# Nanobody variants against an ArsR family regulator

The target was a DNA-binding transcriptional regulator of the ArsR family, from Sphingomonadaceae.

Target sequence: MEPTLQIDTLAALANETRLSVYRALKAAGPNGLAAGALASELSIAPNSLSNHLGILTRAGVVARRRHGRSIIYSANPDRVRALAKLLVDS

Starting nanobody, numbered sequentially rather than by an antibody scheme: QWQLVESGGGLVQAGGSLRLSCTASGFSTDILLIGWYRQTAGNEREWVAFILLGIYILYADSVKGRFTISRDNAKNTVYLQMNSLKPEDTAVYYCATRRLTRRGRLSWGQGTPVTVSS

Here is the predicted structure of the unmutated complex.
Amino acid sequence: MEPTLQIDTLAALANETRLSVYRALKAAGPNGLAAGALASELSIAPNSLSNHLGILTRAGVVARRRHGRSIIYSANPDRVRALAKLLVDS
Amino acid sequence: QWQLVESGGGLVQAGGSLRLSCTASGFSTDILLIGWYRQTAGNEREWVAFILLGIYILYADSVKGRFTISRDNAKNTVYLQMNSLKPEDTAVYYCATRRLTRRGRLSWGQGTPVTVSS
Repeated sequence: MEPTLQIDTLAALANETRLSVYRALKAAGPNGLAAGALASELSIAPNSLSNHLGILTRAGVVARRRHGRSIIYSANPDRVRALAKLLVDS
Repeated sequence: QWQLVESGGGLVQAGGSLRLSCTASGFSTDILLIGWYRQTAGNEREWVAFILLGIYILYADSVKGRFTISRDNAKNTVYLQMNSLKPEDTAVYYCATRRLTRRGRLSWGQGTPVTVSS
């Protein structure tokens, strides 16, 4: 994990809305969720959700892929777990 | 902004069990790192078990399979169930938490002493 990604990961997760988004994606497992399903599940306005997903994706804690005409988002727990290890290994 | 209150320490014979509690006052946000460190006499504090974001659990190798960390969201409380205790588990156990920000600092409780007699 590169040092810049560690800083971006901390900033991306230090927001209650983005943490809620991340938890929903983690619960969905490797199959992930489309943005519409995620917006409905969390009662978040689509434009606001799009901004949060962008931040999470740039930080590498969320991945996106195309599935037909849909974009599917999924959590990347390995990167979050690596960060947790660094925080507790002092 | 928030406080940590530890309890549950005491004297126990080797092979016994204890359950430590840590109640956090303040924010119920799941962006906190919360868990346990311990400190033996003459040594630095060492981490024992942590919950990150309410969903990831980490254990130190020395306690895996014997200790279990859990969280009661309704009581805003984190527990450390310590089973199969050994004399080397004797330490002051500290609840600790950290905000997940670049400027977040580790916050500690006062500690709860655990003594495991042989």

Every structure and binding effect described here was computed, not measured.

1. Y56E changed a binder tyrosine in CDR2 that hydrogen-bonded to target Tyr22 and lay against Tyr22, Lys26, Val80 and Arg81. The edit was predicted to be beneficial, and this design became the incumbent, the basis for further edits. Glu56 kept the hydrogen bond and added salt bridges to target Lys26 and Arg81, probably because an acid suits a site between two positive charges. Binder Tyr37, Trp47 and Ile55 also gained contacts.

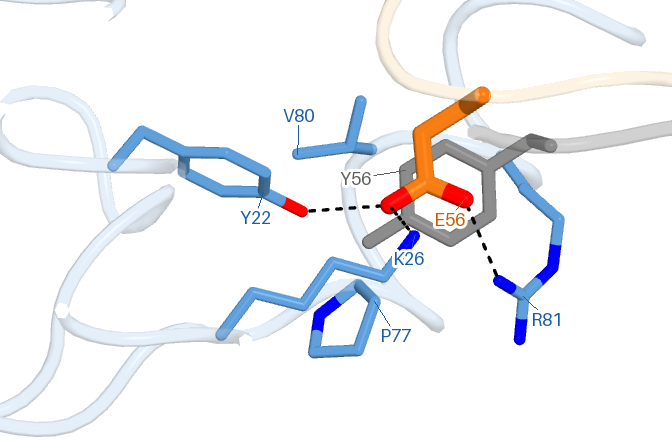
Y56E, with the old side chain in gray, the new one in orange, and target Tyr22, Lys26, Pro77, Val80 and Arg81 in blue. The close-ups each come from a single predicted structure, whose polar contacts are dashed; some don't hold up in repeat predictions, and the text doesn't count them.

2. L32V shortened a CDR1 leucine that had no consistent contact with the target. The prediction was neutral, so the incumbent stayed. Val32 found no lasting partner either, which likely explains why the swap mattered little.

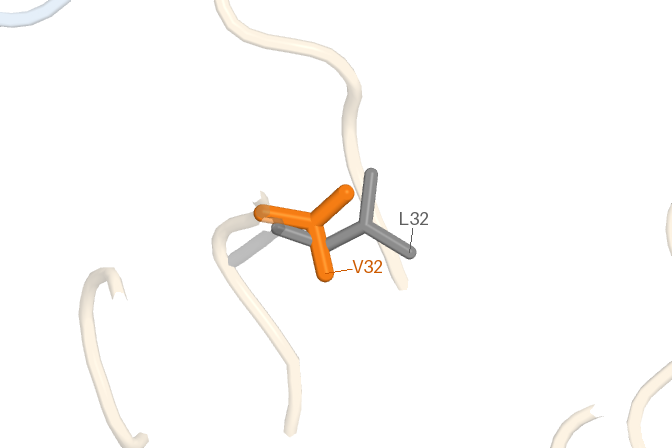
L32V, with no target residue near enough to draw.

3. G104L added a side chain at a CDR3 glycine that made no stable target contact. It was expected neither to help nor to hurt, and was not kept. Leu104 reached target Ile7 and Leu87, and binder Ile57 and Arg98 gained hydrogen bonds, but binder Arg102 let go of target Thr4 and Asp8. Gains and losses may have cancelled.

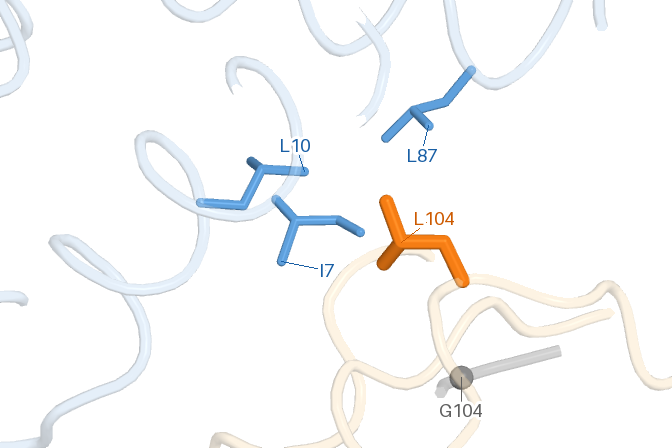
G104L with target Ile7, Leu10 and Leu87.

4. I55Y replaced a CDR2 isoleucine that nestled against target Leu19, Tyr22 and Arg23 and made a backbone hydrogen bond to Lys26. This edit was expected to hurt and was dropped. Tyr55 touched the same three residues but lost the hydrogen bond, while binder Glu56 lost its hold on target Tyr22 and Val80. The larger ring probably disturbed its neighbor's fit.

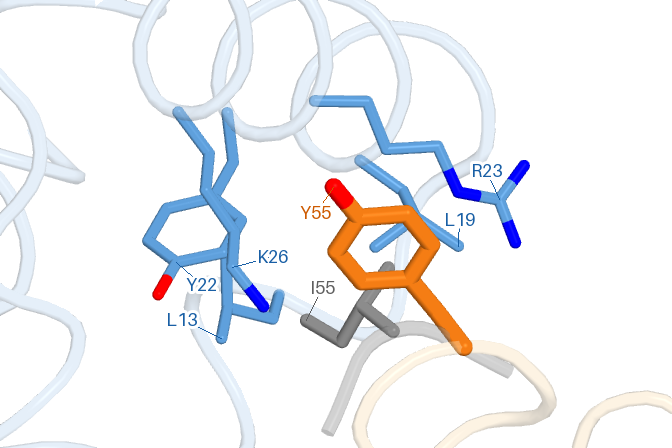
I55Y with target Leu13, Leu19, Tyr22, Arg23 and Lys26.

5. L52N put an amide in place of a CDR2 leucine that rested on target Leu10 and Ala84. It was predicted to be strongly deleterious, and the incumbent stood. The complex could not be modelled reliably, leaving no new contacts to inspect. A plausible cause is that asparagine gives up water without finding hydrogen-bond partners on this nonpolar patch.

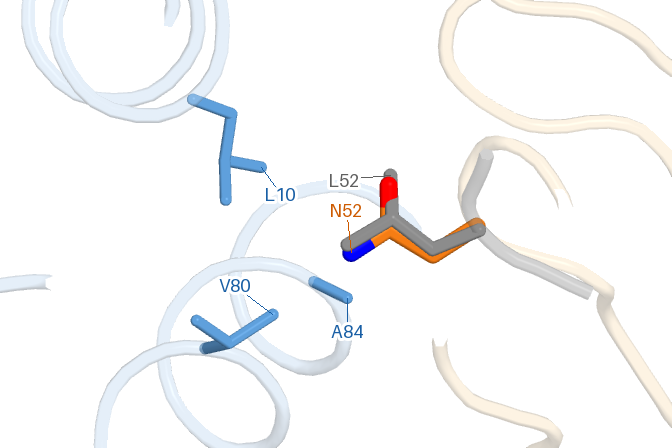
L52N with target Leu10, Val80 and Ala84.

6. L100F enlarged a CDR3 leucine that touched target Leu10. The predicted effect was neutral, and leucine stayed. Phe100 spread across target Ile7, Leu10, Ala11 and Ala14, and binder Arg98 gained hydrogen bonds, while binder Arg102 again lost Thr4 and Asp8 on the target. The wider footprint may simply have traded one set of interactions for another.

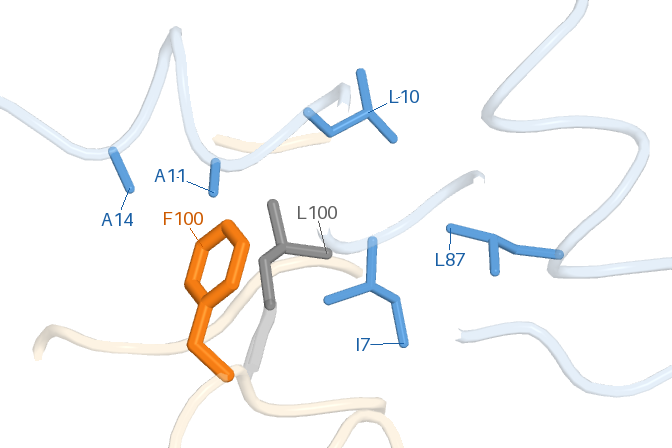
L100F with target Ile7, Leu10, Ala11, Ala14 and Leu87.

7. E56R reversed the charge of the binder glutamate that paired with target Lys26 and Arg81 and hydrogen-bonded to Tyr22. The design was set aside, as the edit was expected to hurt severely. No dependable bound arrangement emerged. Arginine would remove both salt bridges and bring a positive charge between two others, so repulsion likely contributed.

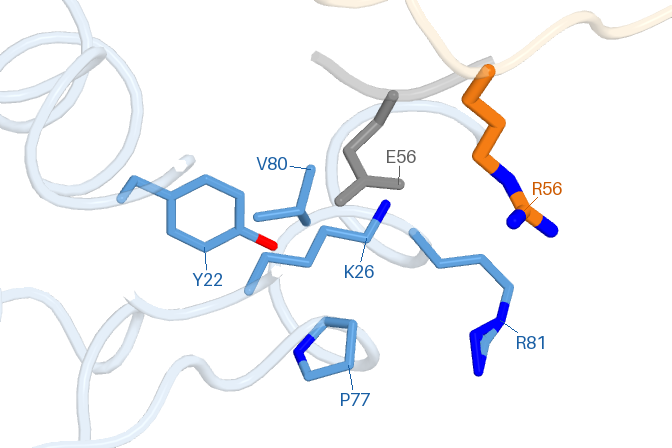
E56R with target Tyr22, Lys26, Pro77, Val80 and Arg81.

8. I55F swapped in phenylalanine where the binder's isoleucine met target Leu19, Tyr22, Arg23 and Lys26. It was predicted to be deleterious and was not carried forward. Phe55 kept the packing but lost the backbone bond to Lys26, and binder Glu56 again parted from target Tyr22 and Val80. The resemblance to I55Y suggests that the trouble lay in the ring's bulk rather than in tyrosine's hydroxyl.

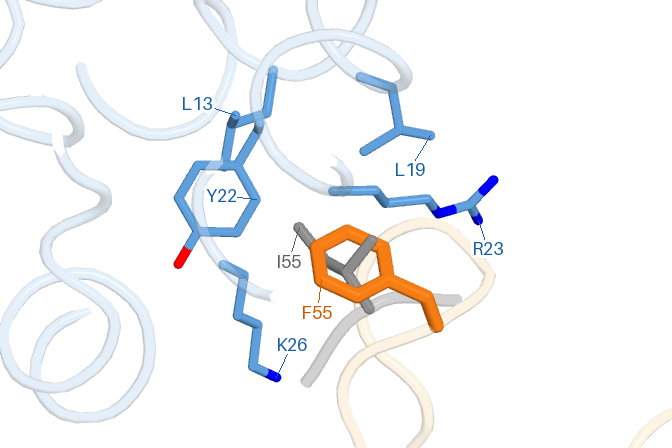
I55F with target Leu13, Leu19, Tyr22, Arg23 and Lys26.

9. F50L removed a CDR2 aromatic ring that sat against target Val88. The change was expected to hurt, so phenylalanine remained. Leu50 still reached Val88, but binder Leu33, Tyr37 and Trp47 lost contacts with target Leu87, Val88 and Lys85, respectively. The ring may have helped seat these neighbors against the target's last helix.

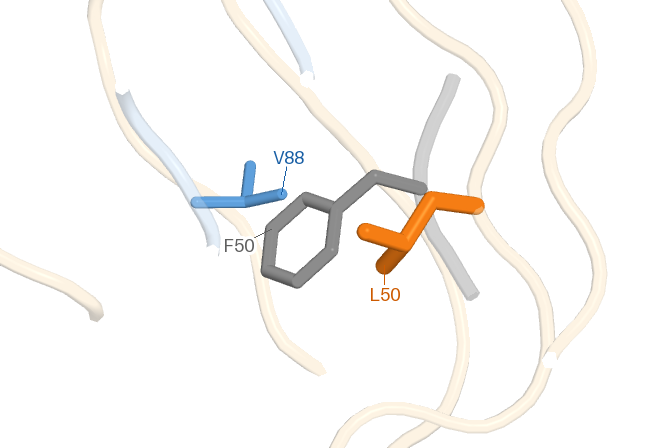
F50L with target Val88.

10. F50I placed a beta-branched side chain at the same binder position, facing target Val88. The prediction was deleterious, and the incumbent held. Ile50 preserved that contact, but binder Leu33 again came away from target Leu87. Both results suggest that this position depended on size or flatness as well as hydrophobicity.

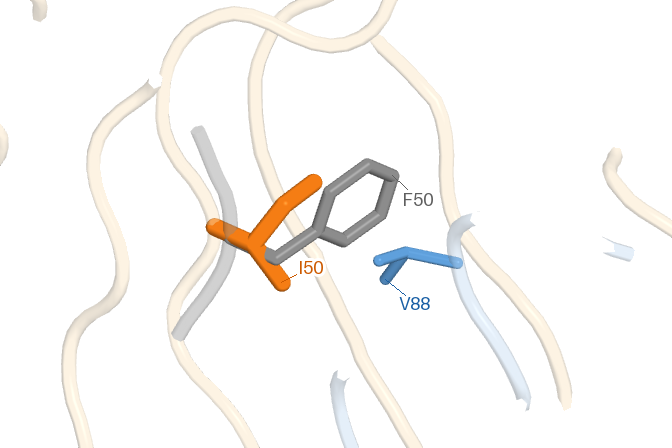
F50I with target Val88.

11. R102L replaced a CDR3 arginine that leaned on target Thr4 and formed a salt bridge with Asp8. Expected to hurt, the edit was discarded. Leu102 met target Ile7 and Leu10 instead, and several CDR2 contacts shifted. Losing the salt bridge may have contributed, but designs 3 and 6 lost it without a net penalty, so the contacts do not fully explain this result.

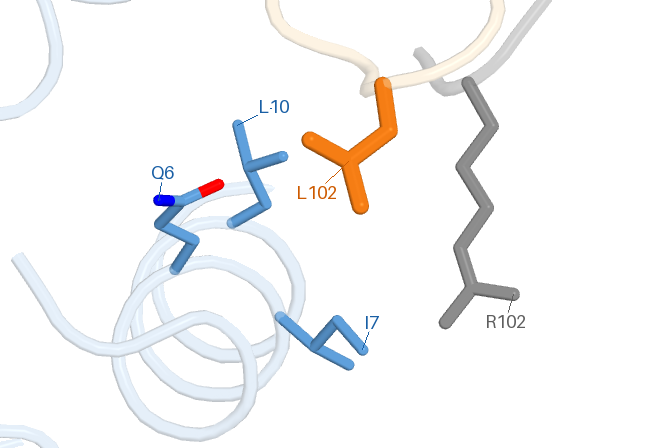
R102L, with the old binder laid onto the new pose, beside target Gln6, Ile7 and Leu10.

12. E56Q kept the shape but removed the charge of the binder glutamate that engaged target Tyr22, Lys26, Val80 and Arg81. This was predicted to be deleterious, and glutamate was retained. Gln56 only lay against Arg81, without the salt bridges or the bond to Tyr22. Because the two side chains are so alike in size, the comparison points to the negative charge as the useful feature.

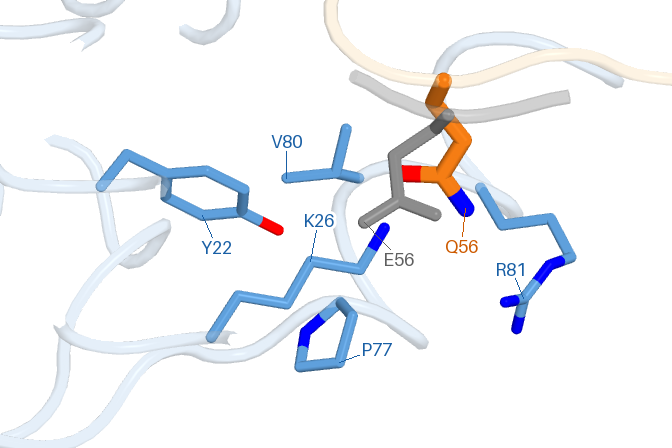
E56Q with target Tyr22, Lys26, Pro77, Val80 and Arg81.

13. D30I exchanged a CDR1 aspartate with no regular target partner for a hydrophobic residue. It was expected to help, making Y56E+D30I the incumbent. Ile30 only grazed target Ala14, but binder Leu32 now reached target Ile7. Binder Arg98 gained hydrogen bonds and Arg102 lost its contacts, as in the neutral design 6. Removing the charge may have let CDR1 settle against a nonpolar surface, though the direct contact alone hardly explains the gain.

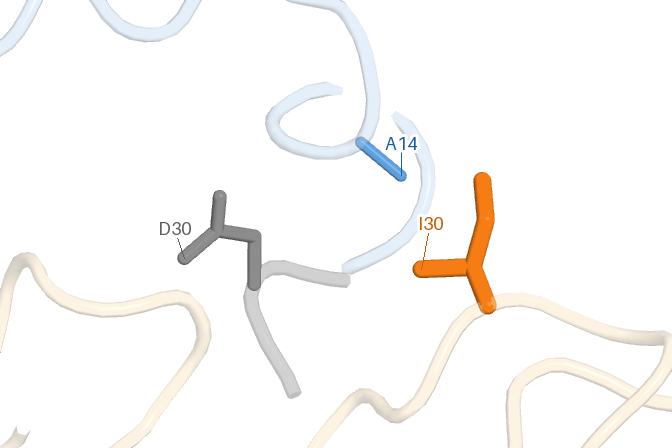
D30I, with the old binder laid onto the new pose, beside target Ala14.

14. R98W replaced a CDR3 arginine that lay along target Leu87 and hydrogen-bonded to its backbone and to Ser90. The edit was predicted to be beneficial, and Y56E+D30I+R98W became the incumbent. Trp98 gave up those bonds and covered target Leu87 and Val88, while binder Ile30, Leu33 and Trp47 gained packing against target Ala14, Ala84 and Asp89, respectively. Burying hydrophobic side chains under a broad ring was probably worth more than hydrogen bonds that compete with water.

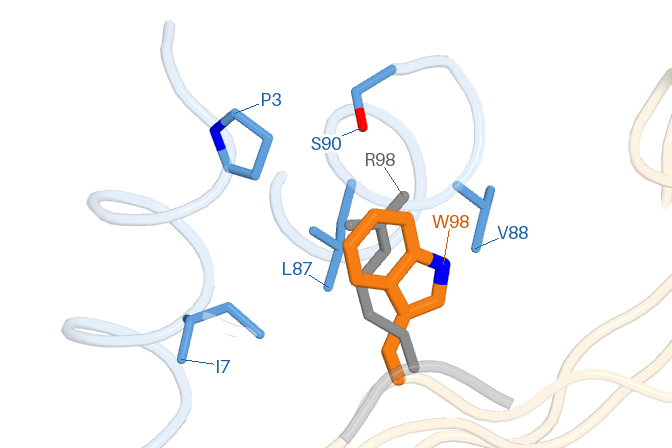
R98W with target Pro3, Ile7, Leu87, Val88 and Ser90.

15. L52N was applied to the new incumbent, whose Leu52 contacted target Leu10. It was expected to hurt badly and was rejected. Once more, no trustworthy model of the complex resulted. The gains in CDR1 and CDR3 apparently could not offset a polar residue at this nonpolar site.

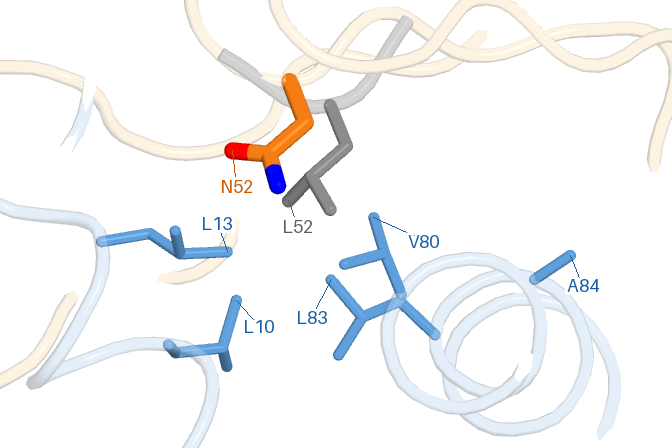
L52N with target Leu10, Leu13, Val80, Leu83 and Ala84.

16. E56V put a small hydrophobic residue where the binder's glutamate bonded to target Tyr22, Lys26 and Arg81 and touched Pro77 and Val80. The predicted effect was strongly deleterious, leaving the incumbent in place. The nanobody could not be positioned with confidence. Valine lacks both the charge of glutamate and the reach and polar tip of tyrosine or glutamine, which may explain why it fared worse than all three.

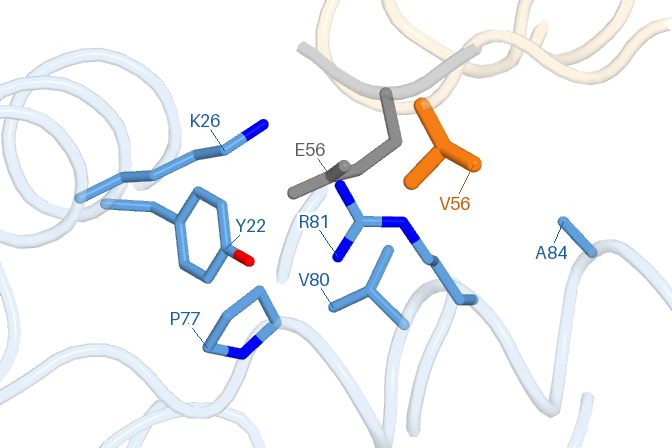
E56V with target Tyr22, Lys26, Pro77, Val80, Arg81 and Ala84.

17. I55F was repeated with binder Ile55 now touching target Leu13 as well as Leu19, Tyr22, Arg23 and Lys26. It was predicted to be deleterious and was not adopted. Phe55 lost Leu13 and the bond to Lys26, and binder Glu56 again lost target Tyr22 and Val80. New contacts from binder Leu33, Ile57 and Leu58 did not compensate, consistent with the ring crowding this part of CDR2.

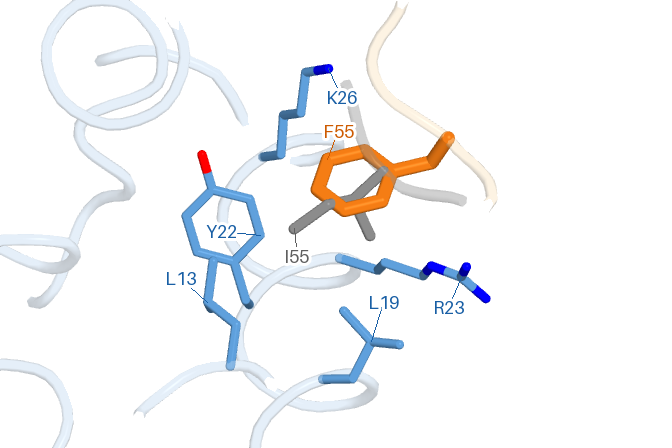
I55F with target Leu13, Leu19, Tyr22, Arg23 and Lys26.

The best design overall was Y56E+D30I+R98W. Its interface was modelled with confidence, and it was predicted to be far better than the starting nanobody.

Final sequence: QWQLVESGGGLVQAGGSLRLSCTASGFSTIILLIGWYRQTAGNEREWVAFILLGIEILYADSVKGRFTISRDNAKNTVYLQMNSLKPEDTAVYYCATWRLTRRGRLSWGQGTPVTVSS

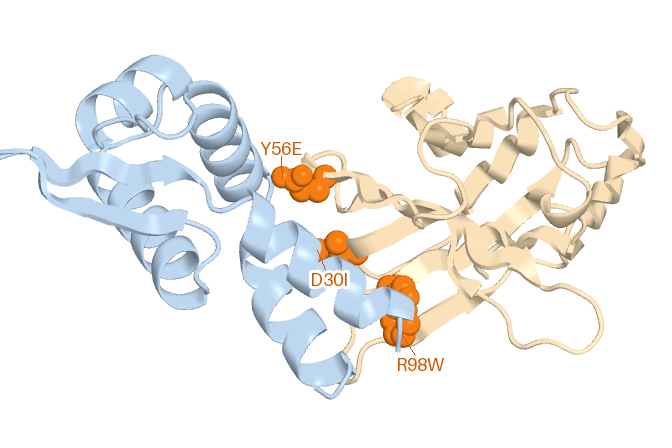
The whole final complex, with the target in pale blue, the binder in pale orange and the side chains of Y56E+D30I+R98W as orange spheres.

For this target, the predictions favored a largely hydrophobic interface with one well-placed negative charge. That charge was binder Glu56, between target Lys26 and Arg81 and bonded to Tyr22. Beside it, the binder's aliphatic Leu52, Leu53 and Ile55 covered target Leu10, Leu13 and Leu19. The binder's aromatic Trp47, Phe50 and Trp98 gathered around target Val88, with binder Leu33 and Leu58 on the same helix, and isoleucine was preferred to aspartate at binder position 30, near target Ala14.

On the binder, the predictions argued against a neutral or positive residue at 56, a polar one at 52, an aromatic ring at 55, a smaller aliphatic side chain at 50 and leucine at 102. Extra hydrophobic bulk at 100 or 104 added contacts without a predicted benefit, so any new contact is best weighed against what the rest of the interface gives up.